Designing a minibinder for a TY-Chap domain protein

The surface we want to cover belongs to the TY-Chap N-terminal domain-containing protein from Knoellia subterranea. It is a patch where a helix lies alongside strands, with loops around the rim, and it offers a mixture of nonpolar, polar and acidic side chains.

Here is the target: MIRDLDDRSFLIIRDGSSRAFVQFATRDDRVDAECISNANPTLARPADAAGELRLVELGWTPYTPTDPNWATSVALPATLDQTGRIADMCITALHEVYDVASPDALTYKAWQDPEPERASWDDDEPDEFGETPPPPDPGQNPLPLPDLGLAPE

And here is the starting minibinder, 70 residues long: PLSNRYAWLYAILLGVFGEFDEEAVEDMDFRMASDEDVEDFVAWLRERGRDDLADAVERRWRRYLAAAAQ

Structure prediction before any mutation:
Amino acid sequence: MIRDLDDRSFLIIRDGSSRAFVQFATRDDRVDAECISNANPTLARPADAAGELRLVELGWTPYTPTDPNWATSVALPATLDQTGRIADMCITALHEVYDVASPDALTYKAWQDPEPERASWDDDEPDEFGETPPPPDPGQNPLPLPDLGLAPE
Amino acid sequence: PLSNRYAWLYAILLGVFGEFDEEAVEDMDFRMASDEDVEDFVAWLRERGRDDLADAVERRWRRYLAAAAQ
């Protein structure tokens, strides 16, 4: 399946040696994308000033003390131009700014959070036929994405 | 070349964000692509059972090459 992520789904694609990553939080109505910044002490080769300028020029929103990653987002459903732009932003960040020479060593981690529990005790009451509503989706962690072609973490 | 290995990541990211269909194939930007990039992407699509899209990519690429040679 080409589209593998649903609401409450998260994906991290990471280079183990440089610790550079891009990550995604998928909702029904949008995808939030982030990439590692110099605020992360695990980053093996911090971006220099030219690299950070490049990230701004690509369209990444700069990190802050409370939001420590470069960020962007796209509303869903997205056009091909919009998703292509996000993909290019991620690839350029990894390759040009953080010196990830090839995707061969990239790994992924993915999961889906559970649905929130129902707030009312009435929500669990049996119906007139003795049937209760199904329990909230428990999510899945890890979420296997074999179609990515990347090794899991 | 670097671009052919990253074609996998590009296709994966397109698949994460939305539907990849024949209209998407017609809008693909081939300006930086090599034969190897396209062959790798086509193989990726065929492995996922999307021979319909793989054939569309091959047709689009051949049209691109013919136009670029003019």

All the structures and outcomes we discuss are computed predictions, untested at the bench. Each variant makes substitutions in the binder and is compared with the running best, which it replaces only by ranking better. At first that is the starting design, which has no reliable placement on the target.

We begin with R5T and Y6G in the binder's first helix and R48W in its third. None of the original residues has contacts we can trust. The variant ranks worse. It has no reliable placement either, so contacts cannot tell us why.

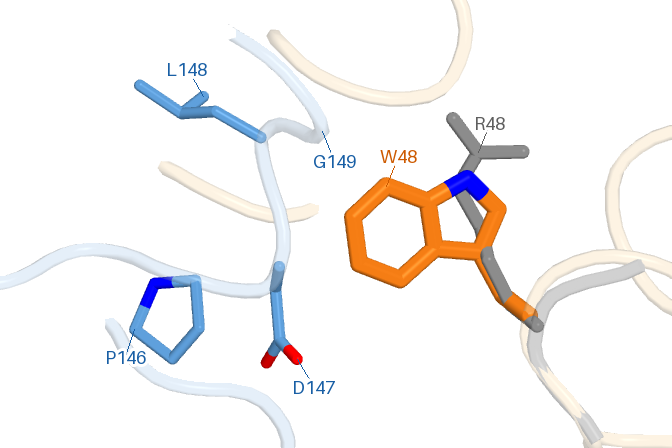
R48W, with the earlier binder overlaid on the variant's pose, shows the old side chain in gray, the new one in orange and target residues Pro146 to Gly149 in blue. Here and below, any dashes link polar atoms that lie close in one sampled model; the text counts only contacts that most of the models share.

Next, I12F and L13F put aromatic rings on the first helix, again replacing residues with no known partners. The pair is predicted to be harmful. The binder's position stays uncertain, and we keep the starting design.

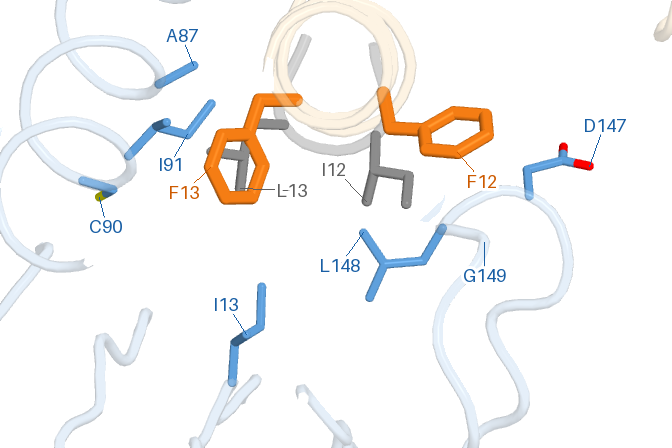
I12F and L13F are shown with target Ile13, Ala87, Ile91 and Leu148.

Now Y6D and W8R exchange two aromatic residues, neither with a dependable contact, for charged ones. This variant ranks far better and becomes the running best. The binder takes up a definite position, where its Arg8 rests on target Pro103 and forms a salt bridge with target Asp104, while its Asp6 grazes target Ile91. Pairing opposite charges plausibly fixes the helix in register, though we cannot divide the credit between the substitutions.

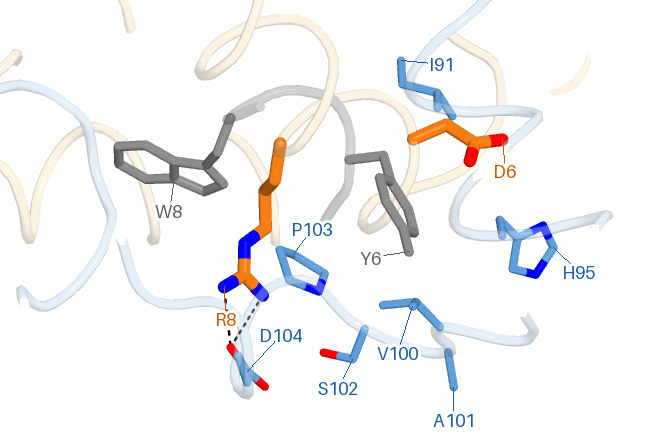
Y6D and W8R are shown with target Ile91, Pro103 and Asp104.

On that background come R8L, I12V and L14R. Binder Arg8 holds the salt bridge, Ile12 lies against target Leu148, Gly149 and Leu150, and binder Leu14 meets target Leu80 and Thr83. The result ranks far worse, and the placement becomes unreliable. Removing a charge pair, shortening a packed side chain and putting charge beside a leucine could each contribute.

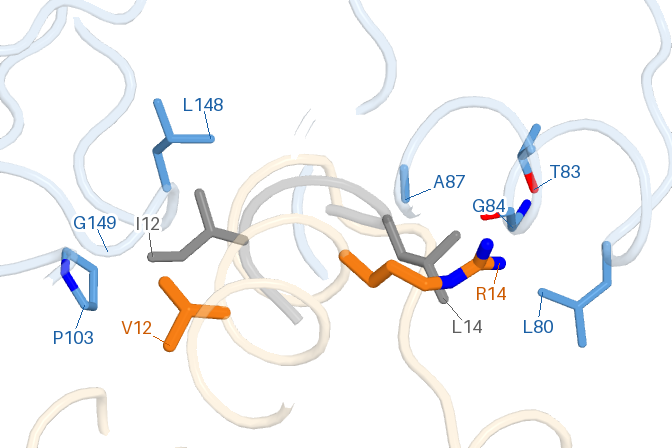
I12V and L14R, overlaid on the earlier pose, appear with target Leu80, Thr83, Leu148 and Gly149.

G15W and V16F add bulk farther along the first helix. Binder Gly15 only brushes target Ile2 and Arg3, while binder Val16 sits on target Leu11 and Phe24. Together they are predicted to be very harmful. The new Trp15 reaches target Met1, Leu145, Asp147 and Leu148, and the new Phe16 adds target Leu5 and Thr26, but binder Ile12 loses target Gly149. Perhaps the bulk disturbs the fit against that loop; the added contacts alone would not suggest this outcome.

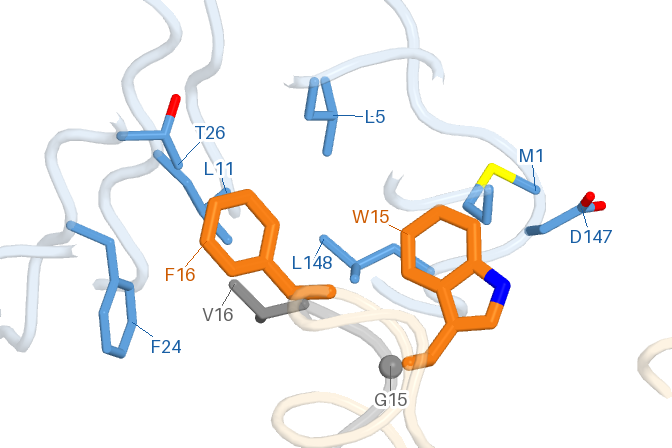
G15W and V16F are shown with target Met1, Leu5, Leu11, Phe24 and Leu148.

Consider R8K with R48G. Binder Arg8 pairs with target Asp104, and binder Arg48 hydrogen-bonds to the backbone of target Asp147. The variant ranks worse. The new Lys8 still touches target Pro103 but makes no salt bridge, and binder Gly48 has no lasting partner. Binder Arg5 and Arg50 pick up contacts, evidently without making up the difference. Arginine's longer reach may matter at position 8, although the lost hydrogen bond could also be responsible.

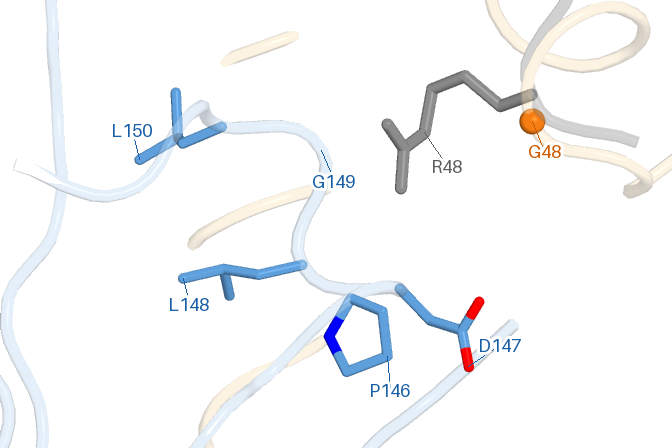
R48G is shown beside the target loop from Pro146 to Leu150.

R8W and L9D replace the salt-bridging arginine and its neighbor, binder Leu9, which nestles against target Ile91 and Leu106. This ranks far worse, with no dependable pose. The likely costs are the missing positive charge and a carboxylate placed among nonpolar side chains, where it would shed water with little in return.

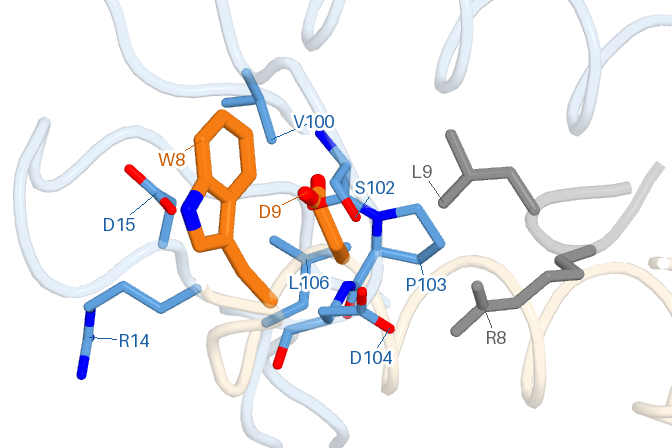
R8W and L9D, overlaid on the earlier pose, appear with target Pro103, Asp104 and Leu106.

With P1S and L14M, we change the binder's first residue, which has no stable contact, and the leucine that lies on target Leu80 and Thr83. The pair is predicted to be harmless, ranking about the same, so the running best stands. Binder Met14 keeps those partners and extends to target Gly84 and Ala87, while binder Arg5 gains a backbone hydrogen bond and Arg48 loses its own. Position 14 seems to tolerate another flexible, nonpolar side chain.

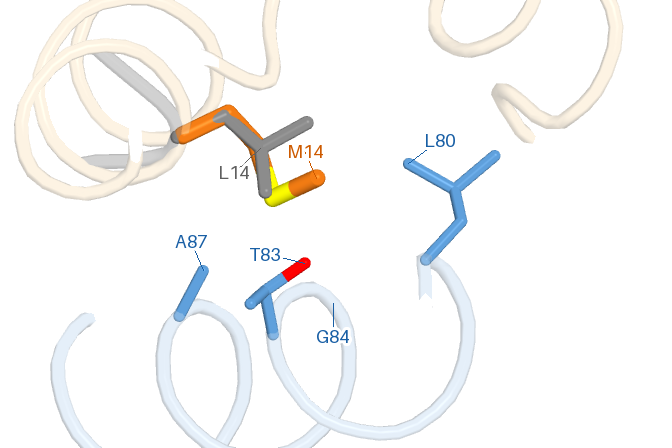
L14M is shown with target Leu80, Thr83, Gly84 and Ala87.

R8F and R50F turn two arginines into phenylalanines. Binder Arg8 engages target Pro103 and Asp104, while binder Arg50, in a loop, just skims target Met1 and Ile2. The combination is predicted to be very harmful, and the binder no longer settles in one place. A phenyl ring might cover a proline, but it cannot form a salt bridge, which probably explains part of the loss.

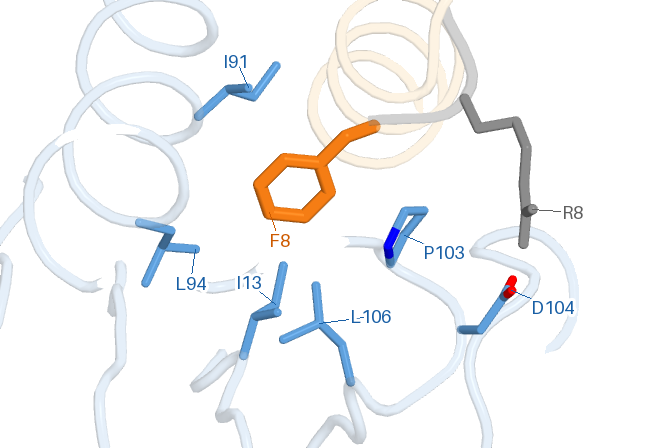
R8F is shown with target Ile91, Pro103, Asp104 and Leu106.

P1S appears again, now with E19R. Binder Pro1 has no regular partner, and Glu19, in the loop after the first helix, touches target Thr83. This variant ranks better, and both substitutions are carried forward. The new Arg19 contacts target Leu80 as well as Thr83, whereas binder Ser1 finds no steady partner. That makes arginine the likelier contributor: its long stem can cover a leucine, and its charge may suit this acidic target.

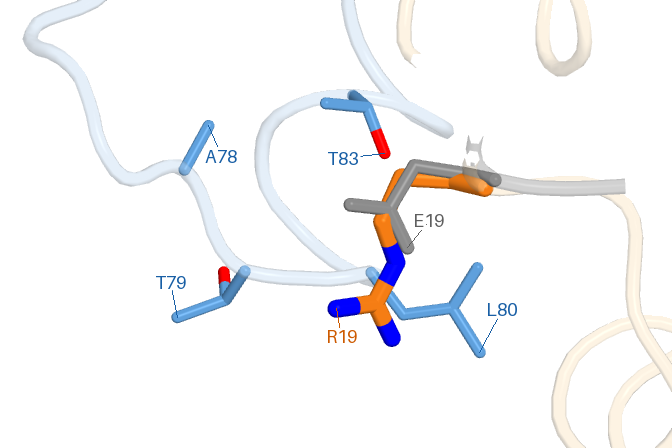
E19R is shown with target Ala78, Thr79, Leu80 and Thr83.

From there we try R8Q, A11K and R19K. Binder Arg8 bridges to target Asp104, binder Ala11 lightly meets target Met1, and binder Arg19 covers target Leu80 and Thr83. The variant ranks far worse, and its pose is uncertain. Glutamine is polar but uncharged, so the salt bridge is again a suspect. Lysine might also crowd position 11 or reach less well from position 19.

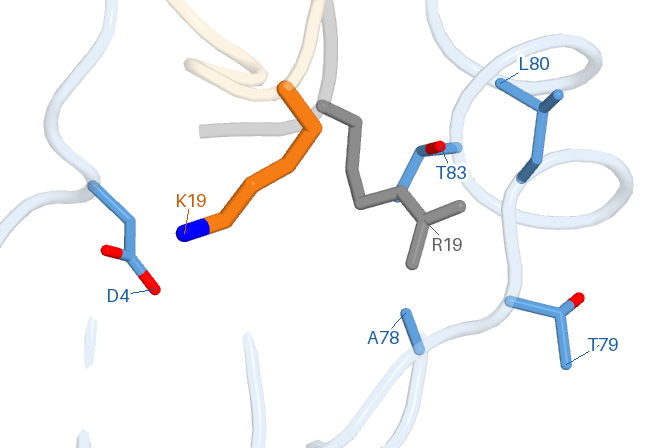
R19K, overlaid on the earlier pose, appears with target Ala78, Thr79, Leu80 and Thr83.

D6Y, R19E and A24P restore two starting residues and put proline in the second helix. Binder Asp6 grazes target Ile91, while binder Arg19 and Ala24 both lie on target Leu80. The set is predicted to be very harmful. The placement is lost even with binder Arg8 present, so that arginine cannot guarantee it. Proline may distort the helix, and either reversal could undo an earlier gain.

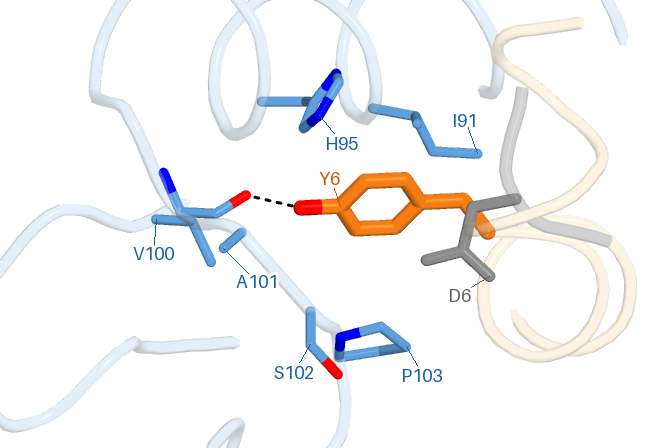
D6Y is shown with target Ile91, His95, Val100 and Pro103.

Now take L13F with A24K. Binder Leu13 sits among target Phe24, Ala87 and Ile91, where helix meets strand, and binder Ala24 touches target Leu80. This ranks far worse and leaves no contacts we can trust. The space around position 13 may be too tight for a rigid ring, or lysine may be a poor neighbor for the target's leucine.

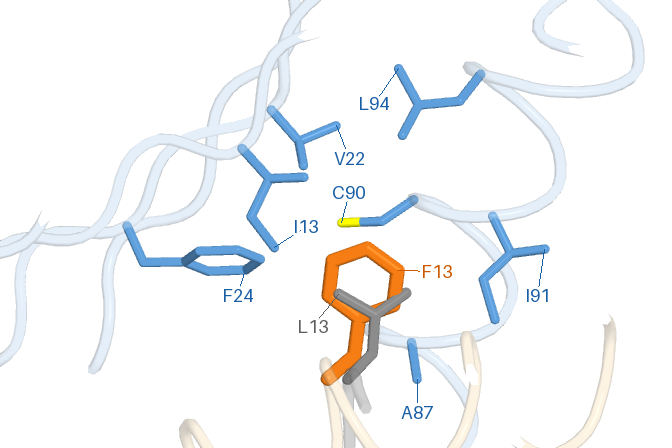
L13F is shown with target Phe24, Ala87, Cys90 and Ile91.

W44S and R48H move us to the third helix, where binder Trp44 and Arg48 both currently rest on target Met1. The variant ranks far worse, with no definite position. Contacts with one terminal residue hardly explain so large a drop. Possibly the tryptophan also supports the binder's own fold, which a small serine would do poorly.

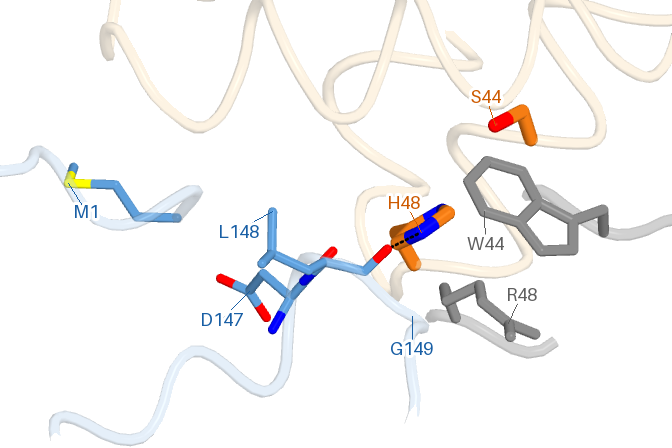
W44S and R48H are shown with target Met1, Asp147, Leu148 and Gly149.

D6F, E23L and R50F each exchange a charge for a nonpolar group. Binder Glu23 lies against target Leu80, while binder Asp6 and Arg50 make glancing contacts with target Ile91 and Ile2, respectively. The trio is predicted to be very harmful, and the pose becomes unreliable. The old contacts offer little explanation. Every design with an aromatic residue at position 6 has so far lacked a clear placement, but other differences always accompany it.

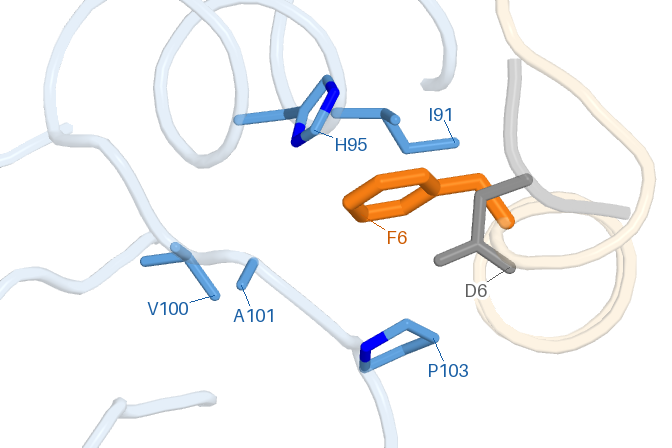
D6F is shown with target Ile91, His95, Val100 and Pro103.

V16F returns, this time with R31S and M32G. Binder Val16 sits on target Leu11 and Phe24, while binder Arg31 and Met32 lie in a loop with no lasting target contact. The variant is predicted to be helpful and becomes the running best. The new Phe16 keeps both partners and adds target Leu5, although binder Leu14 and Asp27 let go of target Leu80. The ring probably fills this nonpolar patch more fully, which casts suspicion on Trp15 in the earlier pairing. Binder Ser31 and Gly32 make no stable contacts, but they could act through the loop's shape.

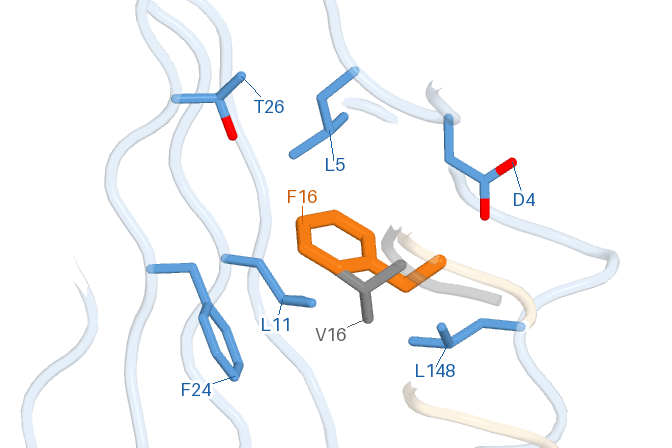
V16F is shown with target Leu5, Leu11, Phe24 and Thr26.

Next are R8L and Y10I. Binder Arg8 still pairs with target Asp104, and binder Tyr10 lies across target Ala87 and Ile91. The result ranks far worse, without a trustworthy pose. Leucine cannot replace the charge, and the shorter, branched isoleucine may cover the target's helix less well than tyrosine.

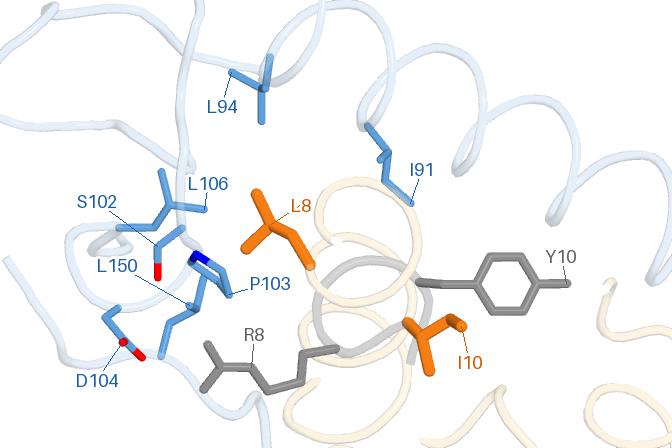
R8L and Y10I, overlaid on the earlier pose, appear with target Ile91, Pro103 and Asp104.

L13E and F16T put polar side chains at two positions that share target Phe24. Binder Leu13 also touches target Ala87 and Ile91, and binder Phe16 touches target Leu5 and Leu11. The pair is predicted to be very harmful, and the binder loses its defined position. Burying a charge and shrinking the nonpolar surface beside it are the likely reasons.

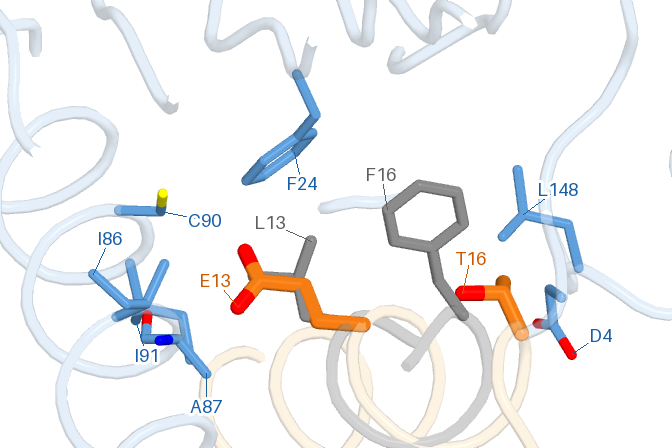
L13E and F16T, overlaid on the earlier pose, appear with target Phe24, Ile86, Ala87 and Ile91.

The best design overall is therefore the one that gained V16F, R31S and M32G, on top of Y6D, W8R, P1S and E19R. It ranks far better than the start, and its interface is predicted with confidence.

Here is its sequence: SLSNRDARLYAILLGFFGRFDEEAVEDMDFSGASDEDVEDFVAWLRERGRDDLADAVERRWRRYLAAAAQ

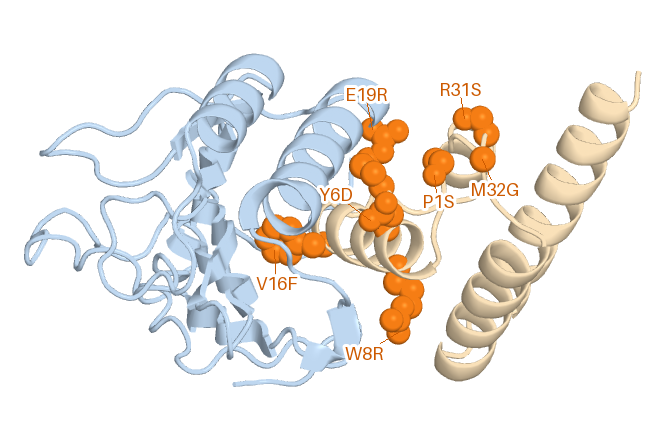
The whole final complex shows the target in pale blue and the binder in pale orange, with side chains that differ from the start as orange spheres.

So what does this target want from a binder? The predictions favor a helix with a broad nonpolar face. Binder Leu9, Tyr10 and Leu13 gather around target Ile91, and binder Ile12 covers the target loop from Leu148 to Leu150. Binder Phe16 and Phe17 join Leu13 on target Phe24, with the first ring reaching target Leu5 and Leu11 and the second target Val31, Thr83 and Ile86. Either leucine or methionine appears acceptable at position 14.

They also favor arginines at both ends of that face. At one end, binder Arg8 forms the salt bridge with target Asp104, and binder Arg5 hydrogen-bonds to the backbone of target Ala101. At the other, binder Arg19 hydrogen-bonds to the backbone of target Ala78 and lies along target Thr79, Leu80 and Thr83.

What to avoid is less certain, because the substitutions always come in groups. Still, every variant that replaces binder Arg8 ranks worse, even with lysine there. The predictions also lean against charges at positions 9, 13 and 14, aromatic rings at 6, 13 and 15, and changes that might unsettle the supporting helices, such as proline at 24 or the loss of Trp44.